A binder for this barstar (barnase inhibitor) domain-containing protein from Enterococcaceae faced two kinds of chemistry at one site. The exposed edge of a strand offered backbone hydrogen bonds, while the neighboring helices presented a nonpolar surface bordered by charged and polar groups. All structures and binding effects described here are predictions, not measurements, and may be mistaken.

Target sequence: MKNQLFRIAKSEKEVIKNDMYNRGYFVVEIDSVILKNYKILMKTMAGKFKFPHVVTNFNSLNDYMTDLDWLDNKVGYTIFINKFHEISCVSYDESIRIAESSFCGMMRWLYYWEEEITKVTGYWDEESRTFSGGLSPKRFNIYLVD

Starting minibinder: SERKKWLKKKIKIALKRFLFVLQNPPDEKNPREPIFSFDDDDDDDWLEELEENEEFAKYLESFLDWFD

Predicted starting complex, target first:
Amino acid sequence: MKNQLFRIAKSEKEVIKNDMYNRGYFVVEIDSVILKNYKILMKTMAGKFKFPHVVTNFNSLNDYMTDLDWLDNKVGYTIFINKFHEISCVSYDESIRIAESSFCGMMRWLYYWEEEITKVTGYWDEESRTFSGGLSPKRFNIYLVD
Amino acid sequence: SERKKWLKKKIKIALKRFLFVLQNPPDEKNPREPIFSFDDDDDDDWLEELEENEEFAKYLESFLDWFD
Repeated sequence: MKNQLFRIAKSEKEVIKNDMYNRGYFVVEIDSVILKNYKILMKTMAGKFKFPHVVTNFNSLNDYMTDLDWLDNKVGYTIFINKFHEISCVSYDESIRIAESSFCGMMRWLYYWEEEITKVTGYWDEESRTFSGGLSPKRFNIYLVD
Repeated sequence: SERKKWLKKKIKIALKRFLFVLQNPPDEKNPREPIFSFDDDDDDDWLEELEENEEFAKYLESFLDWFD
């Protein structure tokens, strides 16, 4: 299974969450309403993921979300965004605003943990003509729970 | 590269899907397909007709520059 952003019914959540716990995942749950307010989103992510420093902008949020070494988790990460139906049925313009504050970060995190981590943590040795040192991908999944 | 082109296409589809689920209630007509997945088989364009205005295009362009 590859990293994904997936919408699930409330009835599916507990089975998935229990499986993630049993496999050793770091599991975070946030309420969907925070996706509508970027300042609250940053503060909530910092608290839930135990960031070592305060986050005040999107670039800092992404830097921490693509690090997570302080969590010392060898398996991976799962985010449940609960009560997603509570932020549904919004206008096109509001859906764009919510995407601007939330979607870019989520896609960046999925991409980093799936592919980019190996590239940016390794190096090419011209003498041996080999690539080495790259960290393995980690599972990073986000579930939108109705 | 071909990988980046594929990823940009997948992200555009995922954005359309994300906007759709924000604009519509959950019901039996909402497919439970991934909004985004790195699996190649979910390259379905079931939301091709979703509106793409100037704000969508600007957001997408800015976002995709992060992958360059």

The 68-residue binder laid two helices on the target and paired a short strand with the target's own. It served as the first reference, the best design so far, on which new mutations were made.

## Round 1: positions 18 and 34

Mutating F to H at position 18 and P to S at position 34 was computed to be highly unfavorable. In the binder's first helix, F18 had rested among target F84, A99, F103, M106 and L144, while P34 in its strand lay against target F6. A polar imidazole plausibly suited that greasy pocket poorly, but the variant could not be placed reliably, and the two effects were not separable.

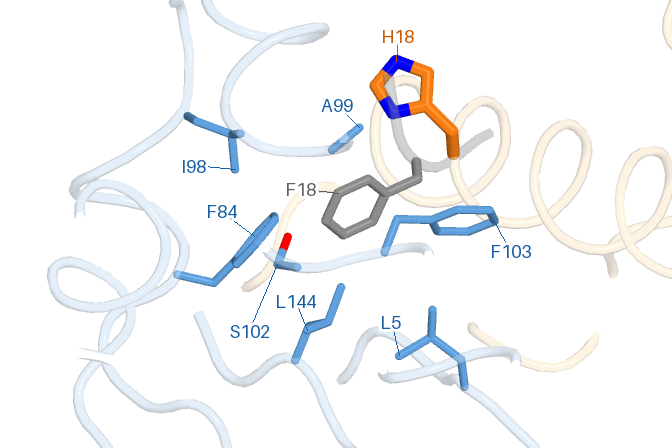
F to H at position 18, with the variant laid onto the earlier pose, showing the old side chain in gray, the new in orange and target residues including F84, F103 and L144 in blue. In every panel, a dashed line is a polar contact in that particular model; some don't hold up in repeat predictions, and the text doesn't count them.

## Round 2: positions 21 and 58

Changing V to S at position 21 and K to R at position 58 gave a better predicted binder, which became the reference. Binder V21 had touched target R7 and F84. Serine kept the F84 contact and made a backbone hydrogen bond with R7, as did nearby binder N24. Position 58 had no persistent contact either way, so the gain more likely arose at the end of the first helix.

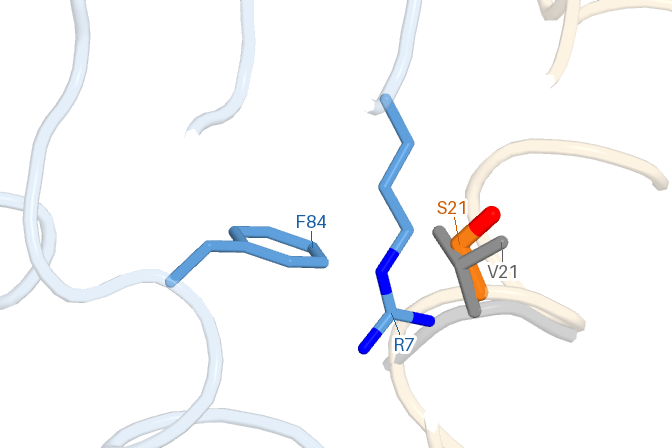
V to S at position 21, beside target R7 and F84.

## Round 3: positions 33 and 36

The variant with E to I at position 33 and F to H at position 36 scored far below the reference. Both strand positions kept their backbone pairing, but I33 no longer packed against target R7. H36 stayed on target M107 and L110 and added hydrogen bonds to N3, Y111 and E114, while the binder shifted. Those bonds may not have repaid the cost of removing water from a polar ring.

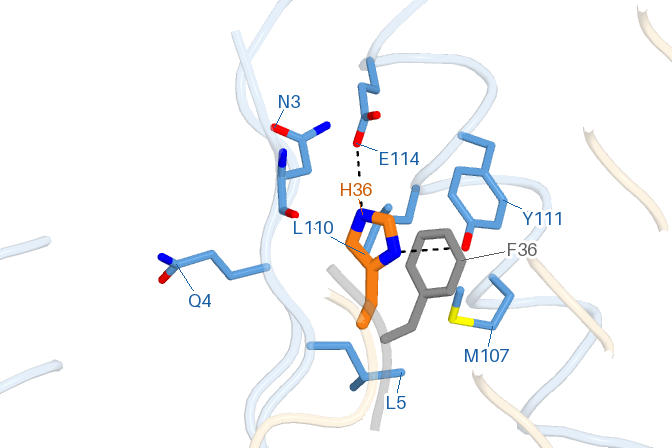
F to H at position 36, with target N3, M107, L110, Y111 and E114.

## Round 4: positions 36 and 52

With F to A at position 36 and E to D at position 52, the design was predicted to bind more weakly. Alanine preserved the backbone bond to target L5 and touched L5 and M107, but did not reach L110. Binder loop position 52 had no lasting contact before or after, leaving the missing ring as the likelier cause.

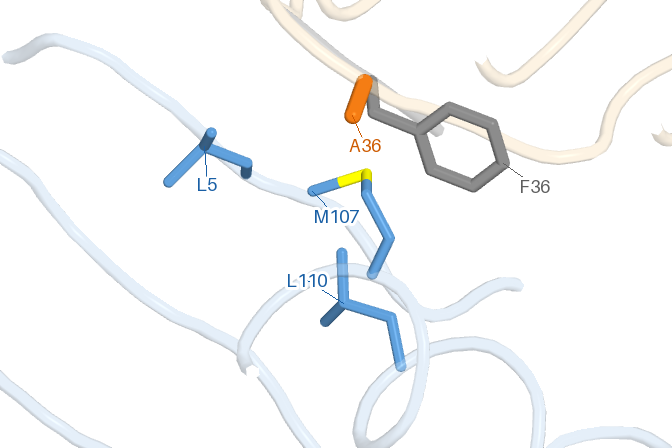
F to A at position 36, near target L5, M107 and L110.

## Round 5: positions 23 and 56

Together, Q to E at position 23 and F to V at position 56 were predicted to be deleterious. Binder Q23 had lain against target Y92 and hydrogen-bonded to S95; glutamate, charged and lacking the amide donor, only grazed them. Its neighbor L22 lost backbone bonds to target C89 and V90. In the second helix, position 56 traded target I96 for Y92, so either mutation could have loosened this region.

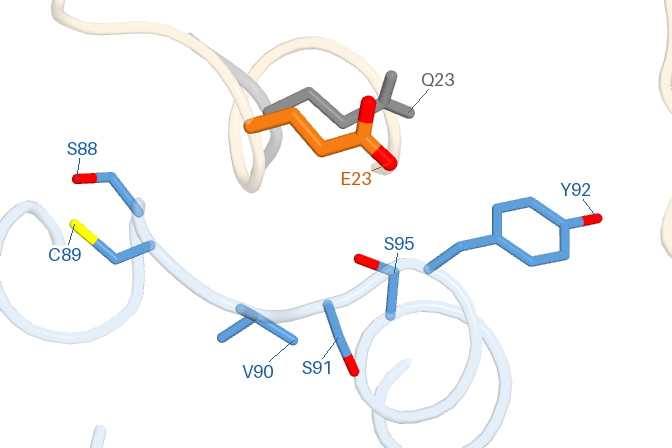
Q to E at position 23, with target C89, V90, Y92 and S95.

## Round 6: positions 33, 34 and 63

Three mutations, E to I at position 33, P to L at position 34 and F to Y at position 63, yielded a poorer predicted binder. I33 retained only its backbone bond to target R7, and L34 stayed on target F6. Binder F63 had covered target F103, C104 and M107, whereas tyrosine here met only C104. Packing thinned in both strand and helix, and no single mutation could be blamed.

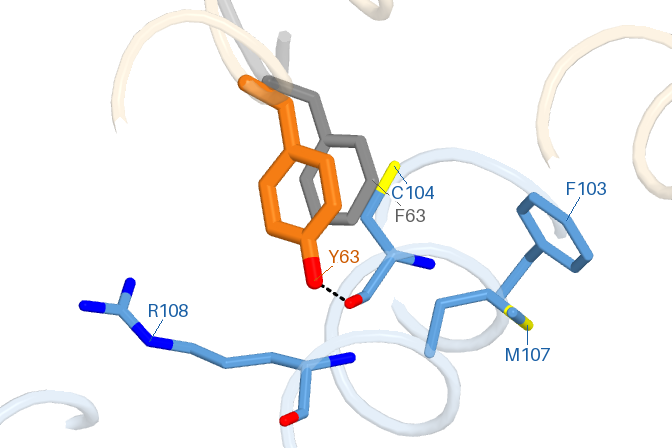
F to Y at position 63, facing target F103, C104, M107 and R108.

## Round 7: positions 19 and 32

The pairing of L to W at position 19 with R to H at position 32 was predicted to be about neutral and was not kept. W19 left target S95, stayed on I96 and hydrogen-bonded to E100. H32 touched only target I16, giving up arginine's salt bridge to E12 and its packing on F6 and I8. The binder also moved, and gains may have offset losses.

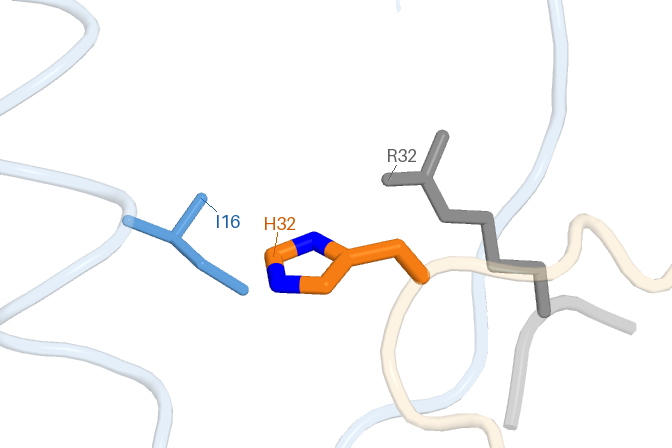
R to H at position 32 near target I16, with the old binder laid onto the new pose.

## Round 8: positions 37 and 59

Mutating S to D at position 37 and Y to V at position 59 was computed to be favorable, and both were carried forward. Where serine had only brushed the target strand, D37 settled against its Q4 and F6. V59 gave up tyrosine's hydrogen bond to the target A99 backbone but packed against A99 and E100. Binder R58 now formed a salt bridge with target E100, perhaps because its smaller neighbor allowed a closer approach.

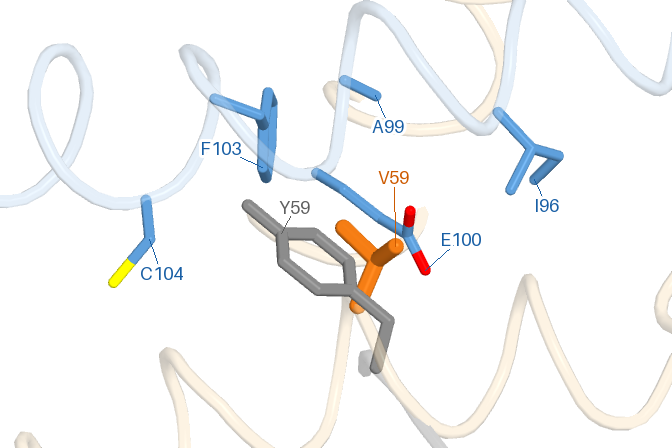
Y to V at position 59, with target I96, A99, E100 and F103.

## Round 9: positions 15 and 21

Changing L to F at position 15 and S to V at position 21 produced a much poorer predicted binder. Binder L15 had rested on target F103, and S21 had made a backbone hydrogen bond with target R7. No dependable pose emerged to explain the loss. Valine had been accommodated in the starting design, so its return seemed an incomplete explanation.

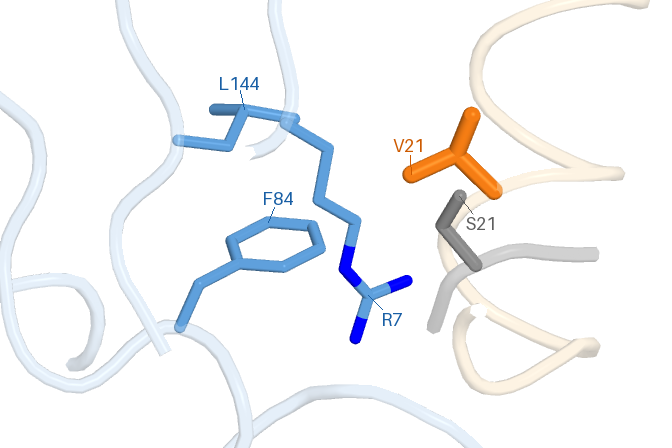
S to V at position 21, near target R7, F84 and L144.

## Round 10: positions 15 and 33

A design carrying L to W at position 15 and E to Q at position 33 scored below the reference. Tryptophan reached target A99 as well as F103, but binder L19, one helical turn away, lost target S95 and I96. The larger ring may have gained contact at its neighbor's expense. Q33 kept the backbone bond to target R7 without the accompanying packing.

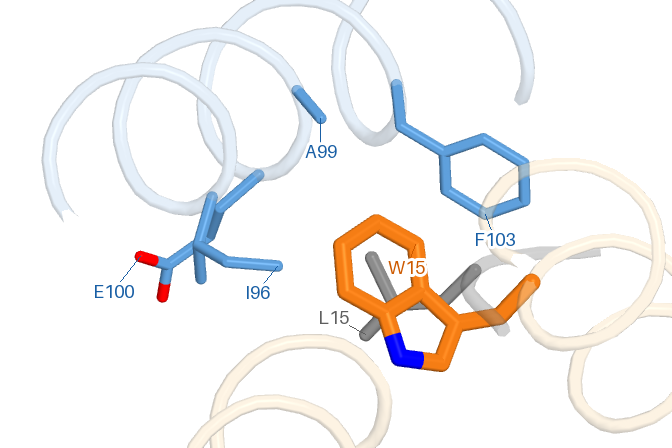
L to W at position 15, beside target I96, A99, E100 and F103.

## Round 11: positions 3, 59 and 62

The combination of R to T at position 3, V to W at position 59 and S to I at position 62 was predicted to be strongly deleterious. Threonine could not replace the salt bridge from binder R3 to target E115. The other mutations added bulk where V59 had met target A99 and E100 and S62 had skimmed target C104. Crowding was plausible, but the modelled complex was too uncertain to show it.

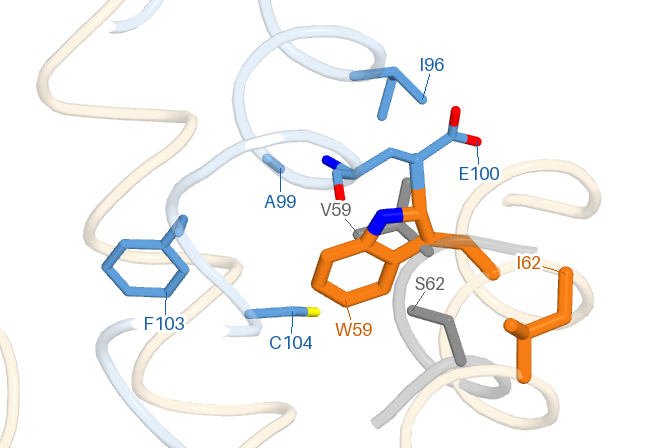
V to W at position 59 and S to I at position 62, with target A99, E100 and C104.

## Round 12: positions 36 and 67

With F to W at position 36 and F to E at position 67, the design was predicted to bind far more weakly. W36 remained paired with target L5 and touched M107 and L110, although binder F38 lost its own contact with L110. Binder F67 had lain on target Y111, and glutamate found no steady partner. Competition between rings and loss of an aromatic contact may both have contributed.

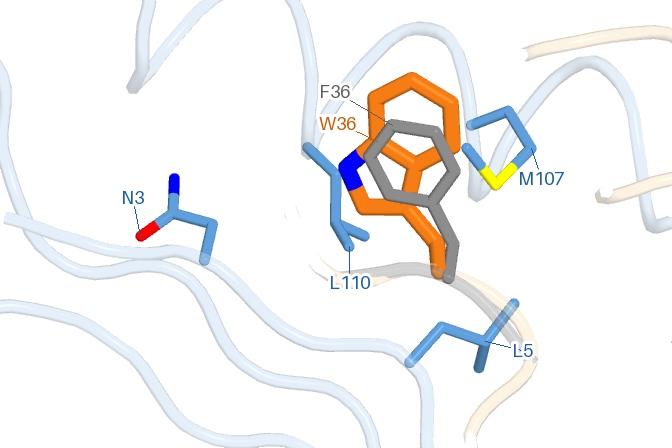
F to W at position 36, among target N3, L5, M107 and L110.

## Round 13: positions 23 and 58

Mutating Q to Y at position 23 and R to I at position 58 was computed to be very unfavorable. Tyrosine still hydrogen-bonded to target S95 but lost glutamine's packing against Y92 and S95. Isoleucine removed the salt bridge to target E100, and binder F18 slipped from target A99 and M106. The two polar residues may have helped to seat the nonpolar center.

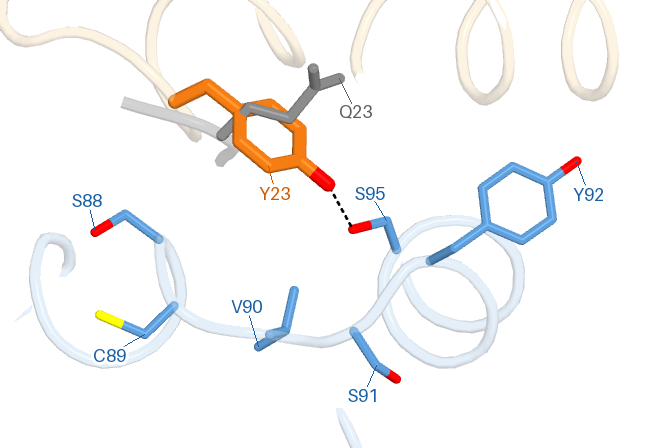
Q to Y at position 23, near target V90, Y92 and S95.

## Round 14: positions 11, 63 and 66

The variant combining I to F at position 11, F to Y at position 63 and W to M at position 66 was predicted to bind more tightly and became the reference. F11 kept target M107 and exchanged F103 for Y111. Y63 kept target C104 and M107 and exchanged R108 for F103, while flexible M66 preserved tryptophan's contacts with target R108 and Y111. The same tyrosine had packed less extensively in round 6, suggesting that its fit depended on its neighbors.

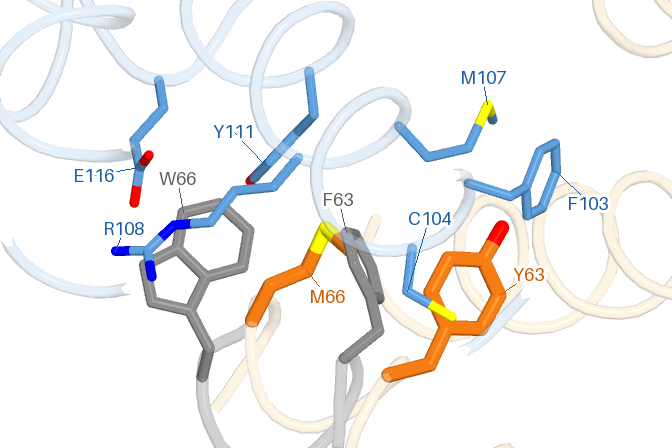
W to M at position 66 and F to Y at position 63, against target F103, C104, M107, R108 and Y111.

## Round 15: positions 25 and 34

Changing P to Y at position 25 and P to L at position 34 was predicted to be deleterious. Local contacts did not explain this: Y25 still met target C89, and L34 added target Q4 to F6. Farther away, binder R3 lost its salt bridge to target E115, and binder F11 left target Y111. Proline restricts the backbone, so these residues may have mattered for shape.

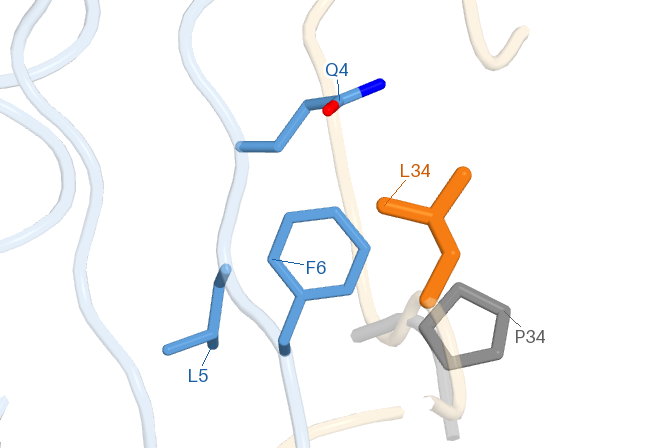
P to L at position 34, alongside target Q4, L5 and F6.

## Round 16: positions 22 and 33

With L to H at position 22 and E to Y at position 33, the design scored far below the reference. Binder L22 had nestled among target F84, I87, S95 and I98, with backbone bonds to C89 and V90. Histidine kept F84 and I87 and bonded to the target S88 backbone, but lost the rest. Y33 preserved the contacts with target R7, pointing to the polar ring at position 22 as the likelier cause.

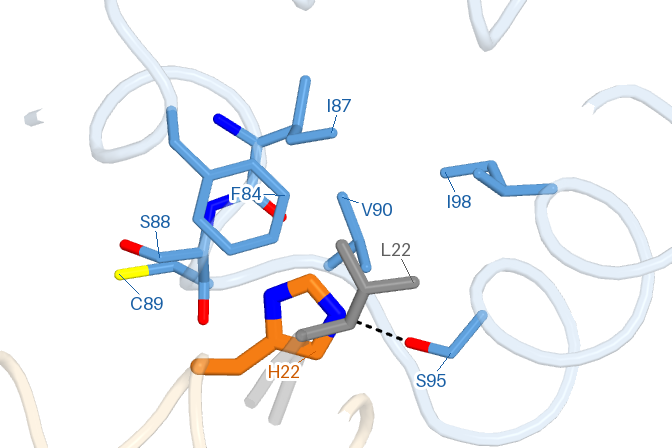
L to H at position 22, among target F84, I87, S88, C89, V90 and I98.

## Round 17: positions 11 and 38

Mutating F to Y at position 11 and F to S at position 38 gave a far poorer predicted binder. Just beyond the binder's strand, F38 had spanned target K2, N3, L110, Y111 and E114 and paired with the N3 backbone. Serine offered only a hydrogen bond to E114, probably a poor exchange for so much surface. Binder Y11 also moved from target Y111 toward F103 and C104 and may have shared responsibility.

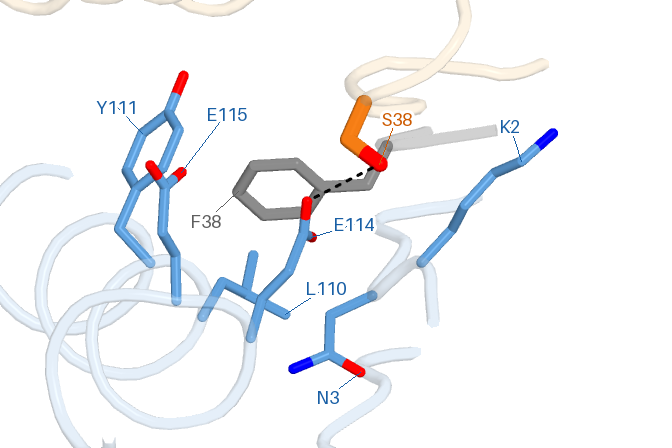
F to S at position 38, with target K2, N3, L110, Y111 and E114.

## The resulting design and its lessons

The best design was the reference from round 14, which scored far above the start and carried the mutations of rounds 2, 8 and 14.

Final sequence: SERKKWLKKKFKIALKRFLFSLQNPPDEKNPREPIFDFDDDDDDDWLEELEENEEFARVLESYLDMFD

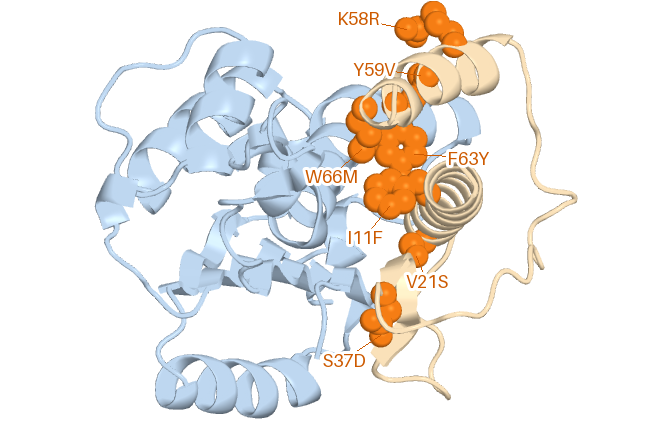
The whole final complex, with the target in pale blue, the binder in pale orange and side chains that differ from the start as orange spheres.

Because mutations always came in groups, preferences at single positions remained inferences. The predictions favored a nonpolar center, with binder F18 and L22 around target F84 and I98, and leucine at position 15 on target F103. They favored a strand paired with target L5 and R7, with phenylalanines at binder positions 36 and 38 reaching target M107, L110 and Y111. Binder F11, Y63, M66 and F67 jointly covered the same target helix.

Around that center, the predictions favored compact binder residues at positions 21 and 59, aspartate at 37, prolines at 25 and 34, and matched polar partners: Q23 for target S95, and arginines at 3 and 58 for target E115 and E100. They argued against histidine at 18, 22 or 36, loss of the rings at 36, 38 or 67, and large aromatics at 15 or 59. Designs that traded nonpolar packing for a new hydrogen bond at position 22 or 38 were predicted to bind far more weakly.